Researcher: The target is formylmethanofuran dehydrogenase from Methanomicrobia, possibly just one domain of it.

Target sequence: MAGDEMRIVTFRDIFQSEAQEMGRYSQEYQDLSAVVRLDQLDMKRLGLKDGQRVAVEGDSGTVVVTARTSDESPHPGVALMPNSPWSNRLVPEETDESRIPEFKNLKGRIVATEEKVKPISELLEELKG

Starting minibinder: SNEADDKTTMGQMDVLLALVPQAIAKMDDKKQDEYLAQLKDNVGMLENSKYYDEWKYRYGKAANSVAQARAIRFARGQ

The two are predicted to dock like this:
């Protein structure tokens, strides 16, 4: 079954930014970046468990990440993702402008998957090619 | 001693962090930024303390909570 469409917003995560400076190819950076945080009610409604792999399917692309219960509830209908190479798969093609907004407001479906989270090296190769 | 200074700084951090999300949420963005900068400075005063990693983590949690609250507001129509 396809999941319900949700509003997805990206933000700059301070722990993720620190891990990136230490090593963007590290598992720690991936674990902090390749996540989507959902309100507790949305987790229940979608039948998802904390730590479960999900596909986030947007108009511009699809990415597999780990679903986590949000500490910032309540925010039903809104999913949070760190700004990262993973969430960038959901973002429309960049313009020639170099300015990156602090928040991106996206739409997507969130569904359980057996697919694995792609490591950053695979993501970067796919963007190139 | 350095430990006595550390305890004073930690007491100040406890007071600042006890100004809970409700009070922070009522601040405008500029005041939130100033509050977070003050917390960051206080963590910096602990950099040689055995408590440094704990308070750095607490600062990060507060900063991330503010960022996420702003993201939610943005998503819902600003």
């Amino acid at each position: 079954m396809a999941g319900d469409e949700m509003r997805i917003v990206t933000f700059r995560d301070i722990f993720q930014s620190e891990a990136q400076e230490m090593g963007r190819y590290s598992q720690e950076y991936q674990d902090l970046s390749a996540v989507v945080r959902l309100d507790q009610l949305d987790m229940k409604r979608l039948g998802l468990k904390d730590g479960q792999r999900v596909a986030v399917e947007g108009d511009s692309g699809t990415v597999v990440v780990t679903a986590r219960t949000s500490d910032e509830s309540p925010h039903p209908g809104v999913a949070l993702m760190p700004n990262s190479p993973w969430s960038n798969r959901l973002v429309p093609e960049e313009t020639d402008e170099s300015r990156i907004p602090e928040f991106k407001n996206l739409k997507g479906r969130i569904v359980a998957t057996e697919e694995k989270v792609k490591p950053i090296s695979e993501l970067l190769e796919e963007l190139k090619g | 001693s350095n430990e006595a200074d550390d305890k004073t700084t930690m007491g100040q951090m406890d007071v600042l962090l006890a100004l809970v999300p409700q009070a922070i949420a009522k601040m405008d963005d500029k005041k939130q930024d100033e509050y977070l900068a003050q917390l960051k400075d206080n963590v910096g005063m602990l950099e040689n303390s055995k408590y440094y990693d704990e308070w750095k983590y607490r600062y990060g949690k507060a900063a991330n909570s503010v960022a996420q609250a702003r993201a939610i507001r943005f998503a819902r129509g600003q």

Modeller: The structures and outcomes here are all computed predictions, with no binding measured.

Researcher: How does mutating the binder from K to H at position 56 affect complex formation?

Modeller: Complex formation is predicted to be favoured. In helix 3, K56 only grazes target E18. Histidine hydrogen-bonds to E18 and packs against target F15, so its polar ring seems to suit both neighbours. This design becomes the incumbent.

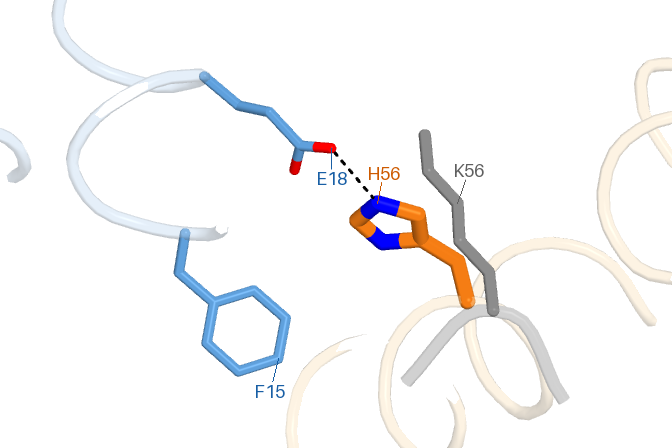
K to H at position 56 beside target F15 and E18, with the old side chain gray, the new orange and the target blue. In every panel, a dashed line is a polar contact in that particular model; the text goes by what most predictions agree on, which may be fewer bonds.

Researcher: A to V at position 63: good idea or bad?

Modeller: Neither; predicted binding holds steady. Both residues rest on target I14, so the added bulk finds no new partner, and binder H56 slips off target F15. The incumbent stays.

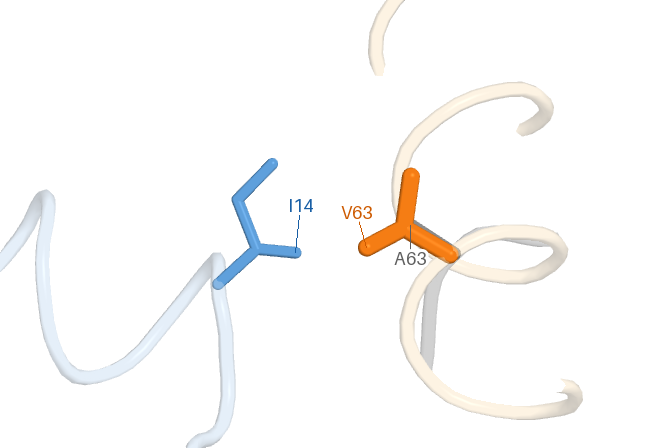
A to V at position 63 beside target I14.

Researcher: With K to I at position 61, N to T at 64, A to R at 67 and A to S at 75, does the binder hold on differently?

Modeller: Yes, its predicted hold weakens. I61 gives up lysine's packing on target F15 and salt bridge to target D71. T64 still hydrogen-bonds to target D13 but loses the I14 backbone. New bonds, from R67 to target E102 and S75 to target R7, apparently cannot compensate.

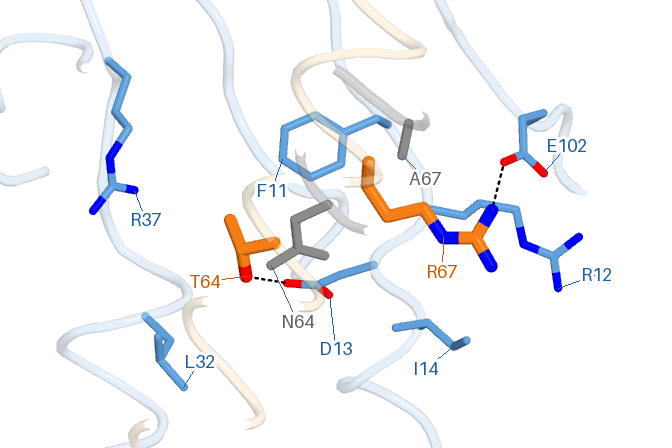
N to T at position 64 and A to R at 67 near target F11, D13, I14 and E102.

Researcher: Y to F at position 57 with F to V at 74: beneficial, detrimental or neutral?

Modeller: Neutral, as predicted. F57 still packs on target F15, suggesting the hydroxyl is dispensable. V74 keeps target F103 while losing N105. Neither mutation is carried forward.

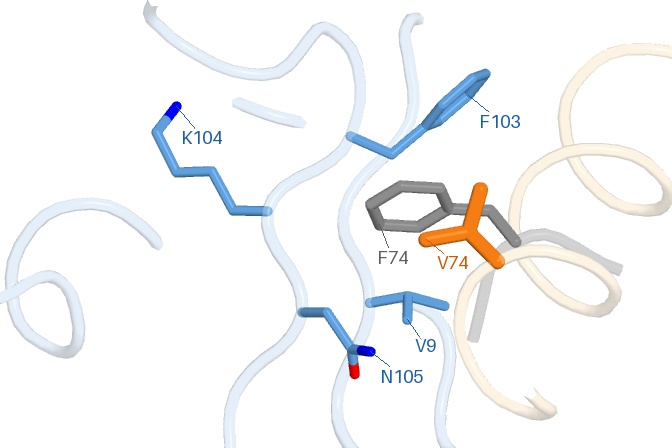
F to V at position 74 near target V9, F103 and N105.

Researcher: Can Y to A at position 59 with F to R at 74 out-bind the incumbent?

Modeller: No, it is predicted to fall short. Y59 only brushes target I14, so little contact is lost there. R74 keeps target F103 but not N105, while binder R70 leaves target F103 and binder A75 leaves target V9. A charge may unsettle this largely hydrophobic patch.

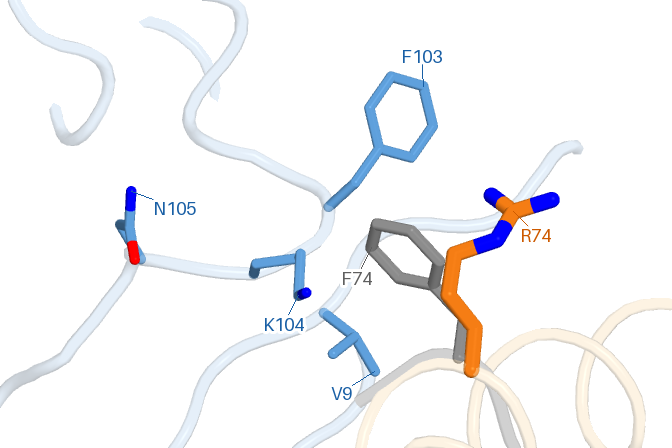
F to R at position 74 near target V9, F103 and N105.

Researcher: Do N to V at position 64 and A to F at 71 make the association less stable?

Modeller: Yes, much less in the prediction, which finds no reliable binding arrangement. Valine cannot make N64's hydrogen bonds to target D13 and I14, and phenylalanine may overfill A71's space against target V9 and F103. Either could be responsible.

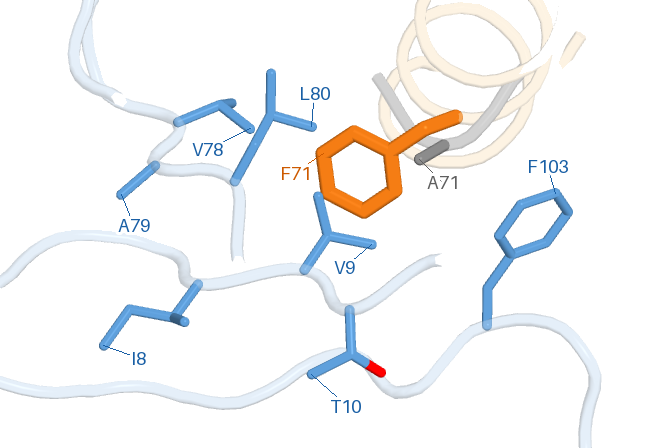
A to F at position 71, overlaid on the earlier design's pose, near target V9, L80 and F103.

Researcher: What do G to R at position 60 and R to F at 70 do to complex formation?

Modeller: They are predicted to leave it unaffected. Unlike glycine, R60 packs on target I14 and F15 and forms a salt bridge with E18. But binder H56 loses its contacts, and F70 lacks arginine's packing on target F103. Gains and losses may cancel, and the incumbent stands.

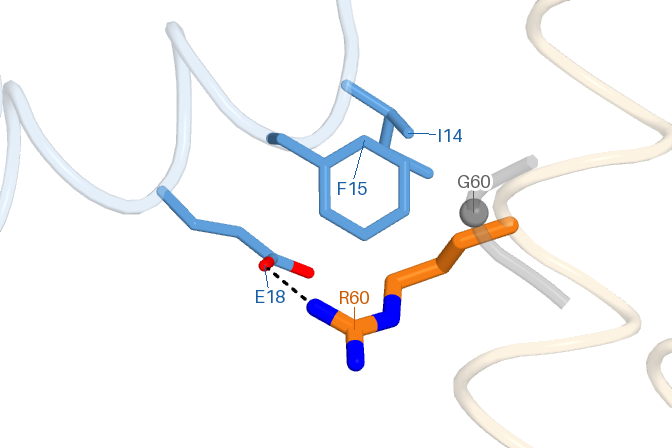
G to R at position 60 beside target I14, F15 and E18.

Researcher: Good idea or bad: N to F at position 64, A to V at 67, I to L at 72 and R to E at 76?

Modeller: Bad; predicted binding drops sharply, and the binder's placement becomes uncertain. N64's hydrogen bonding is removed again. In the incumbent, I72 packs on target H75 and L80, and R76 bonds to the target's P76 backbone, which glutamate is ill-suited to do. No single mutation can be blamed.

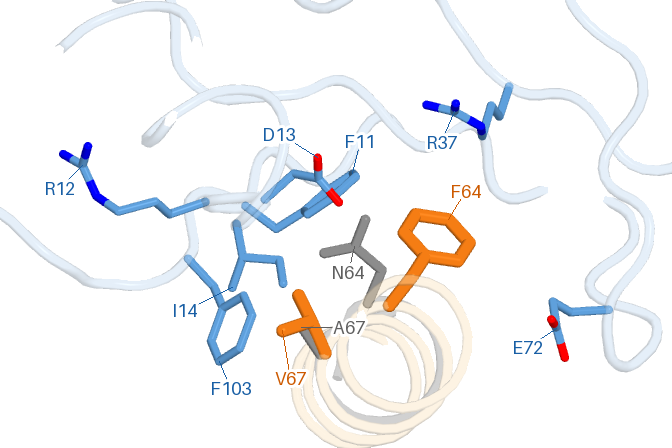
N to F at position 64 and A to V at 67 near target F11, D13 and I14.

Researcher: Does the hold change with K to A at position 26 and N to L at 42?

Modeller: Yes, the binder is predicted to hold on better, and this becomes the incumbent. These positions, in helices 1 and 2, make no lasting target contact before or after, so contacts don't explain it. Both new residues favour helices and might steady the fold.

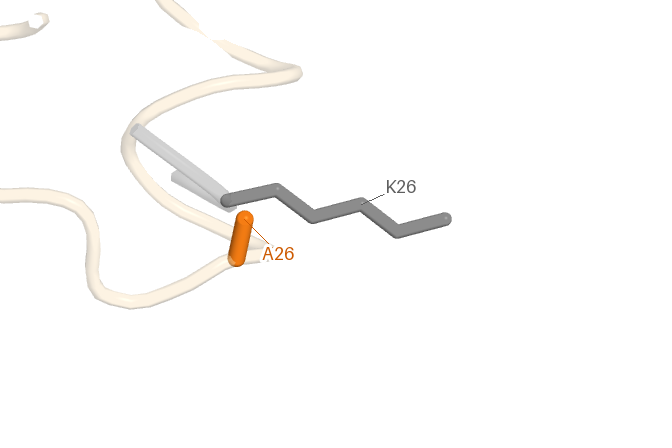
K to A at position 26, with no target residue close enough to draw.

Researcher: Which label fits Y to A at position 57 with A to G at 71?

Modeller: Detrimental, by prediction. Both shorter residues fall nearly out of reach of their target partners: F15 for position 57, V9 and F103 for 71. Binder K61 and A75 also lose packing. Reduced hydrophobic contact is the likely cost.

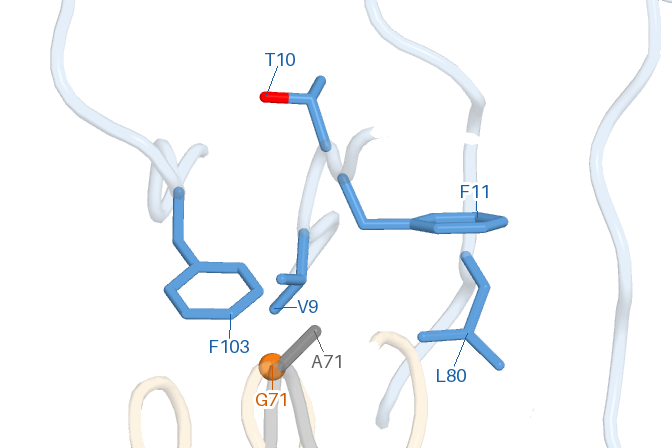
A to G at position 71 near target V9 and F103.

Researcher: Can T to I at position 8, Q to M at 12, Q to E at 22 and E to R at 47 beat the incumbent?

Modeller: No, the design's predicted binding falls short. These helix 1 and loop positions have no persistent target contact in either form, leaving the decline unexplained.

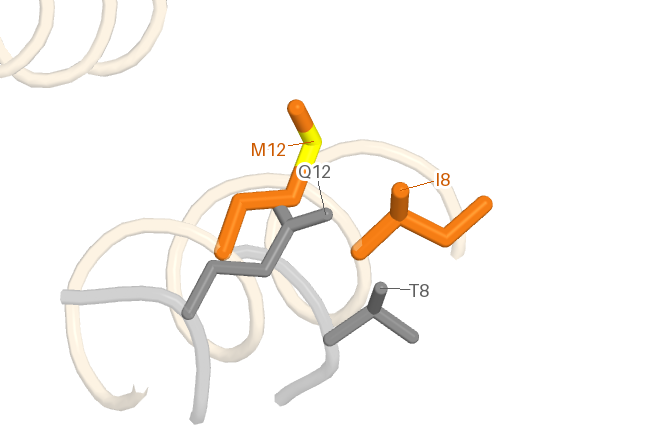
T to I at position 8 and Q to M at 12, with no target residue close enough to draw.

Researcher: Do H to K at position 56 and Q to F at 68 destabilise the association?

Modeller: Yes, it is predicted to be less stable. Lysine forfeits histidine's contacts with target F15 and E18. F68 trades target F11 for R37 and H75, and binder K61 loses its salt bridge. New contacts from binder P21 and Q22 suggest a shifted fit, without making up the difference.

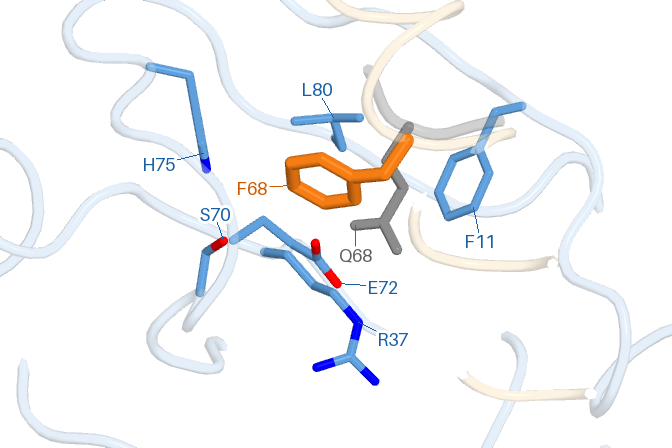
Q to F at position 68 near target F11, R37, E72, H75 and L80.

Researcher: How does complex formation respond to W to Y at position 55, R to K at 70, F to V at 74 and A to G at 75?

Modeller: It is predicted to be favoured, giving a new incumbent. Position 55 stays off the target, and K70 keeps target F103. V74 adds packing on target V9 and a backbone hydrogen bond to N105, while G75 largely gives up alanine's contacts. Binder R76 moves its bond from the target's P76 backbone to P74. Smaller residues may let the helix settle closer, but V74 appeared earlier in a neutral design, so credit belongs to the combination.

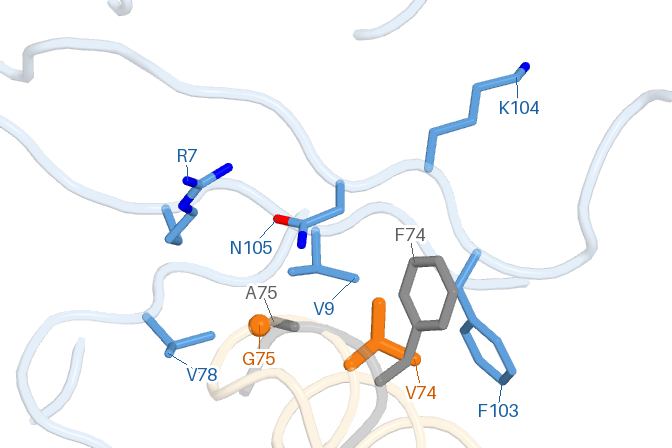
F to V at position 74 and A to G at 75 near target R7, V9, F103 and N105.

Researcher: Is Y to M at position 57 with A to V at 71 a good idea?

Modeller: A bad one; predicted affinity falls steeply, with no dependable pose. Methionine removes the ring that lies against target F15, and branched valine may crowd target V9 and F103. Their effects can't be separated.

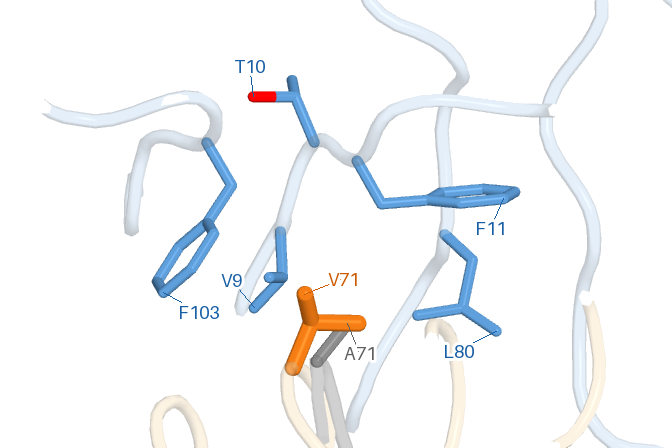
A to V at position 71 near target V9 and F103.

Researcher: Does the grip change with G to A at position 60, A to I at 71, I to L at 72 and V to I at 74?

Modeller: Yes, the predicted grip is far weaker, and no convincing complex emerges. Three side chains grow and another changes shape along the contact face. Crowding at 71, against target V9 and F103, is a recurring suspect, though never tested alone.

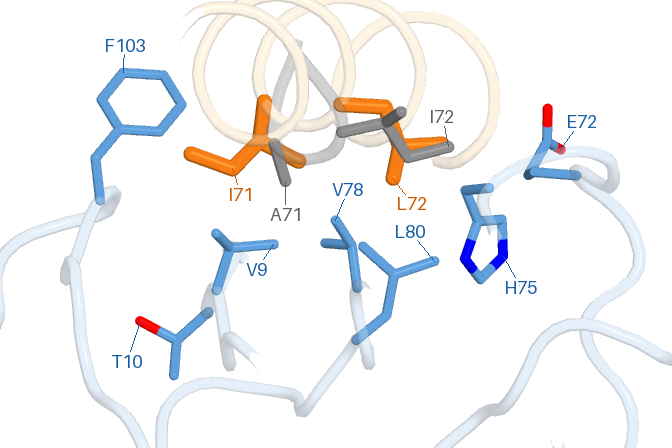
A to I at position 71 and I to L at 72 near target V9, H75, L80 and F103.

Researcher: How would you label H to L at position 56?

Modeller: Strongly detrimental in the prediction. Leucine neither hydrogen-bonds to target E18 nor retains the packing on F15. Hydrophobicity alone appears no substitute for histidine's polar ring.

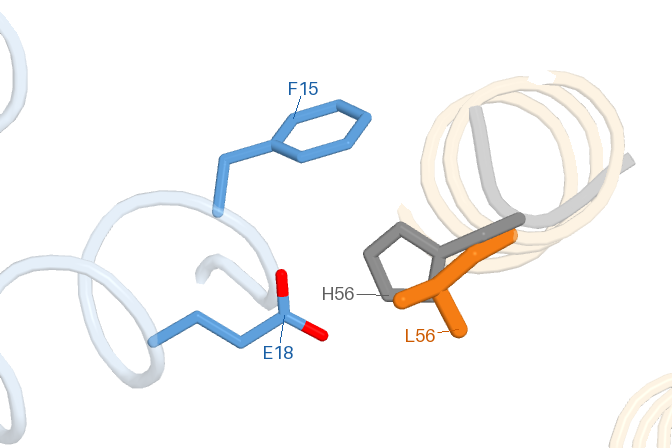
H to L at position 56 beside target F15 and E18.

Researcher: Can K to E at position 61 out-bind the incumbent?

Modeller: No, it is predicted to fall far short, with no trustworthy pose. Lysine packs on target F15 and pairs with target D71. Glutamate probably turns that attraction into repulsion.

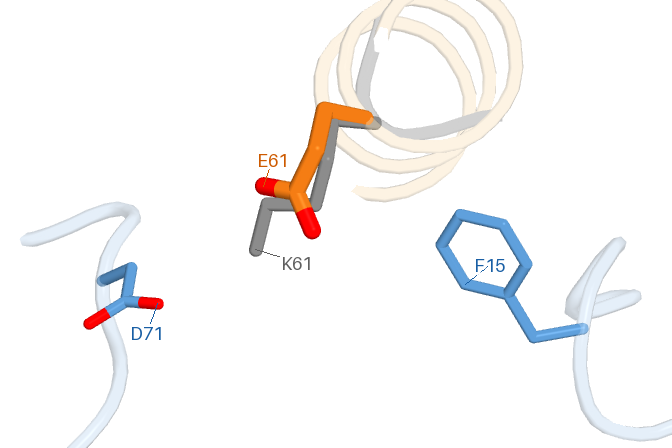
K to E at position 61, overlaid on the earlier design's pose, near target F15 and D71.

Researcher: Which design is best overall?

Modeller: The incumbent, carrying A26, L42, Y55, H56, K70, V74 and G75. It is predicted to bind far better than the starting design, with a confidently modelled interface.

Final sequence: SNEADDKTTMGQMDVLLALVPQAIAAMDDKKQDEYLAQLKDLVGMLENSKYYDEYHYRYGKAANSVAQAKAIRVGRGQ

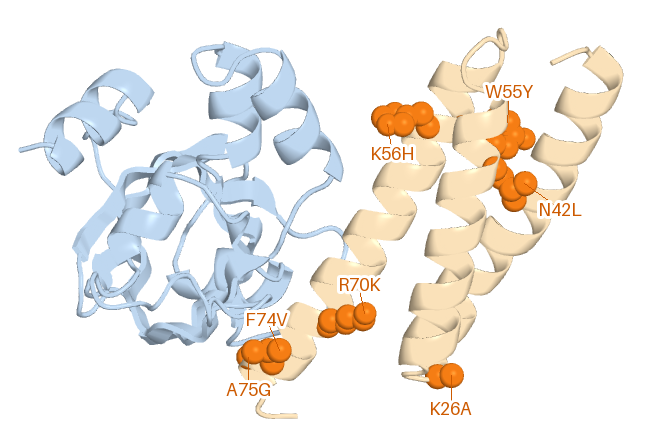
The final complex, with the target pale blue, the binder pale orange and side chains that differ from the start as orange spheres.

Researcher: What does this target want from a binder?

Modeller: The predictions favour an interface carried by helix 3. Single mutations give the clearest support to histidine at 56, against target F15 and E18, and to a positive side chain at 61, opposite target D71. Combined mutations suggest keeping an aromatic ring at 57 against target F15, asparagine at 64 to hydrogen-bond with target D13 and I14, and alanine at 71 against target V9 and F103.

The best model also places binder A63 on target I14, S65 and Q68 by target E72, and I72 on target H75 and L80. It favours K70, V74 and G75 as a set beside the target's V9 and F103 patch.

The predictions argue against leucine or lysine at 56 and a negative charge at 61. More tentatively, they disfavour hydrophobic residues at 64, arginine at 74, and anything larger or smaller than alanine at 71.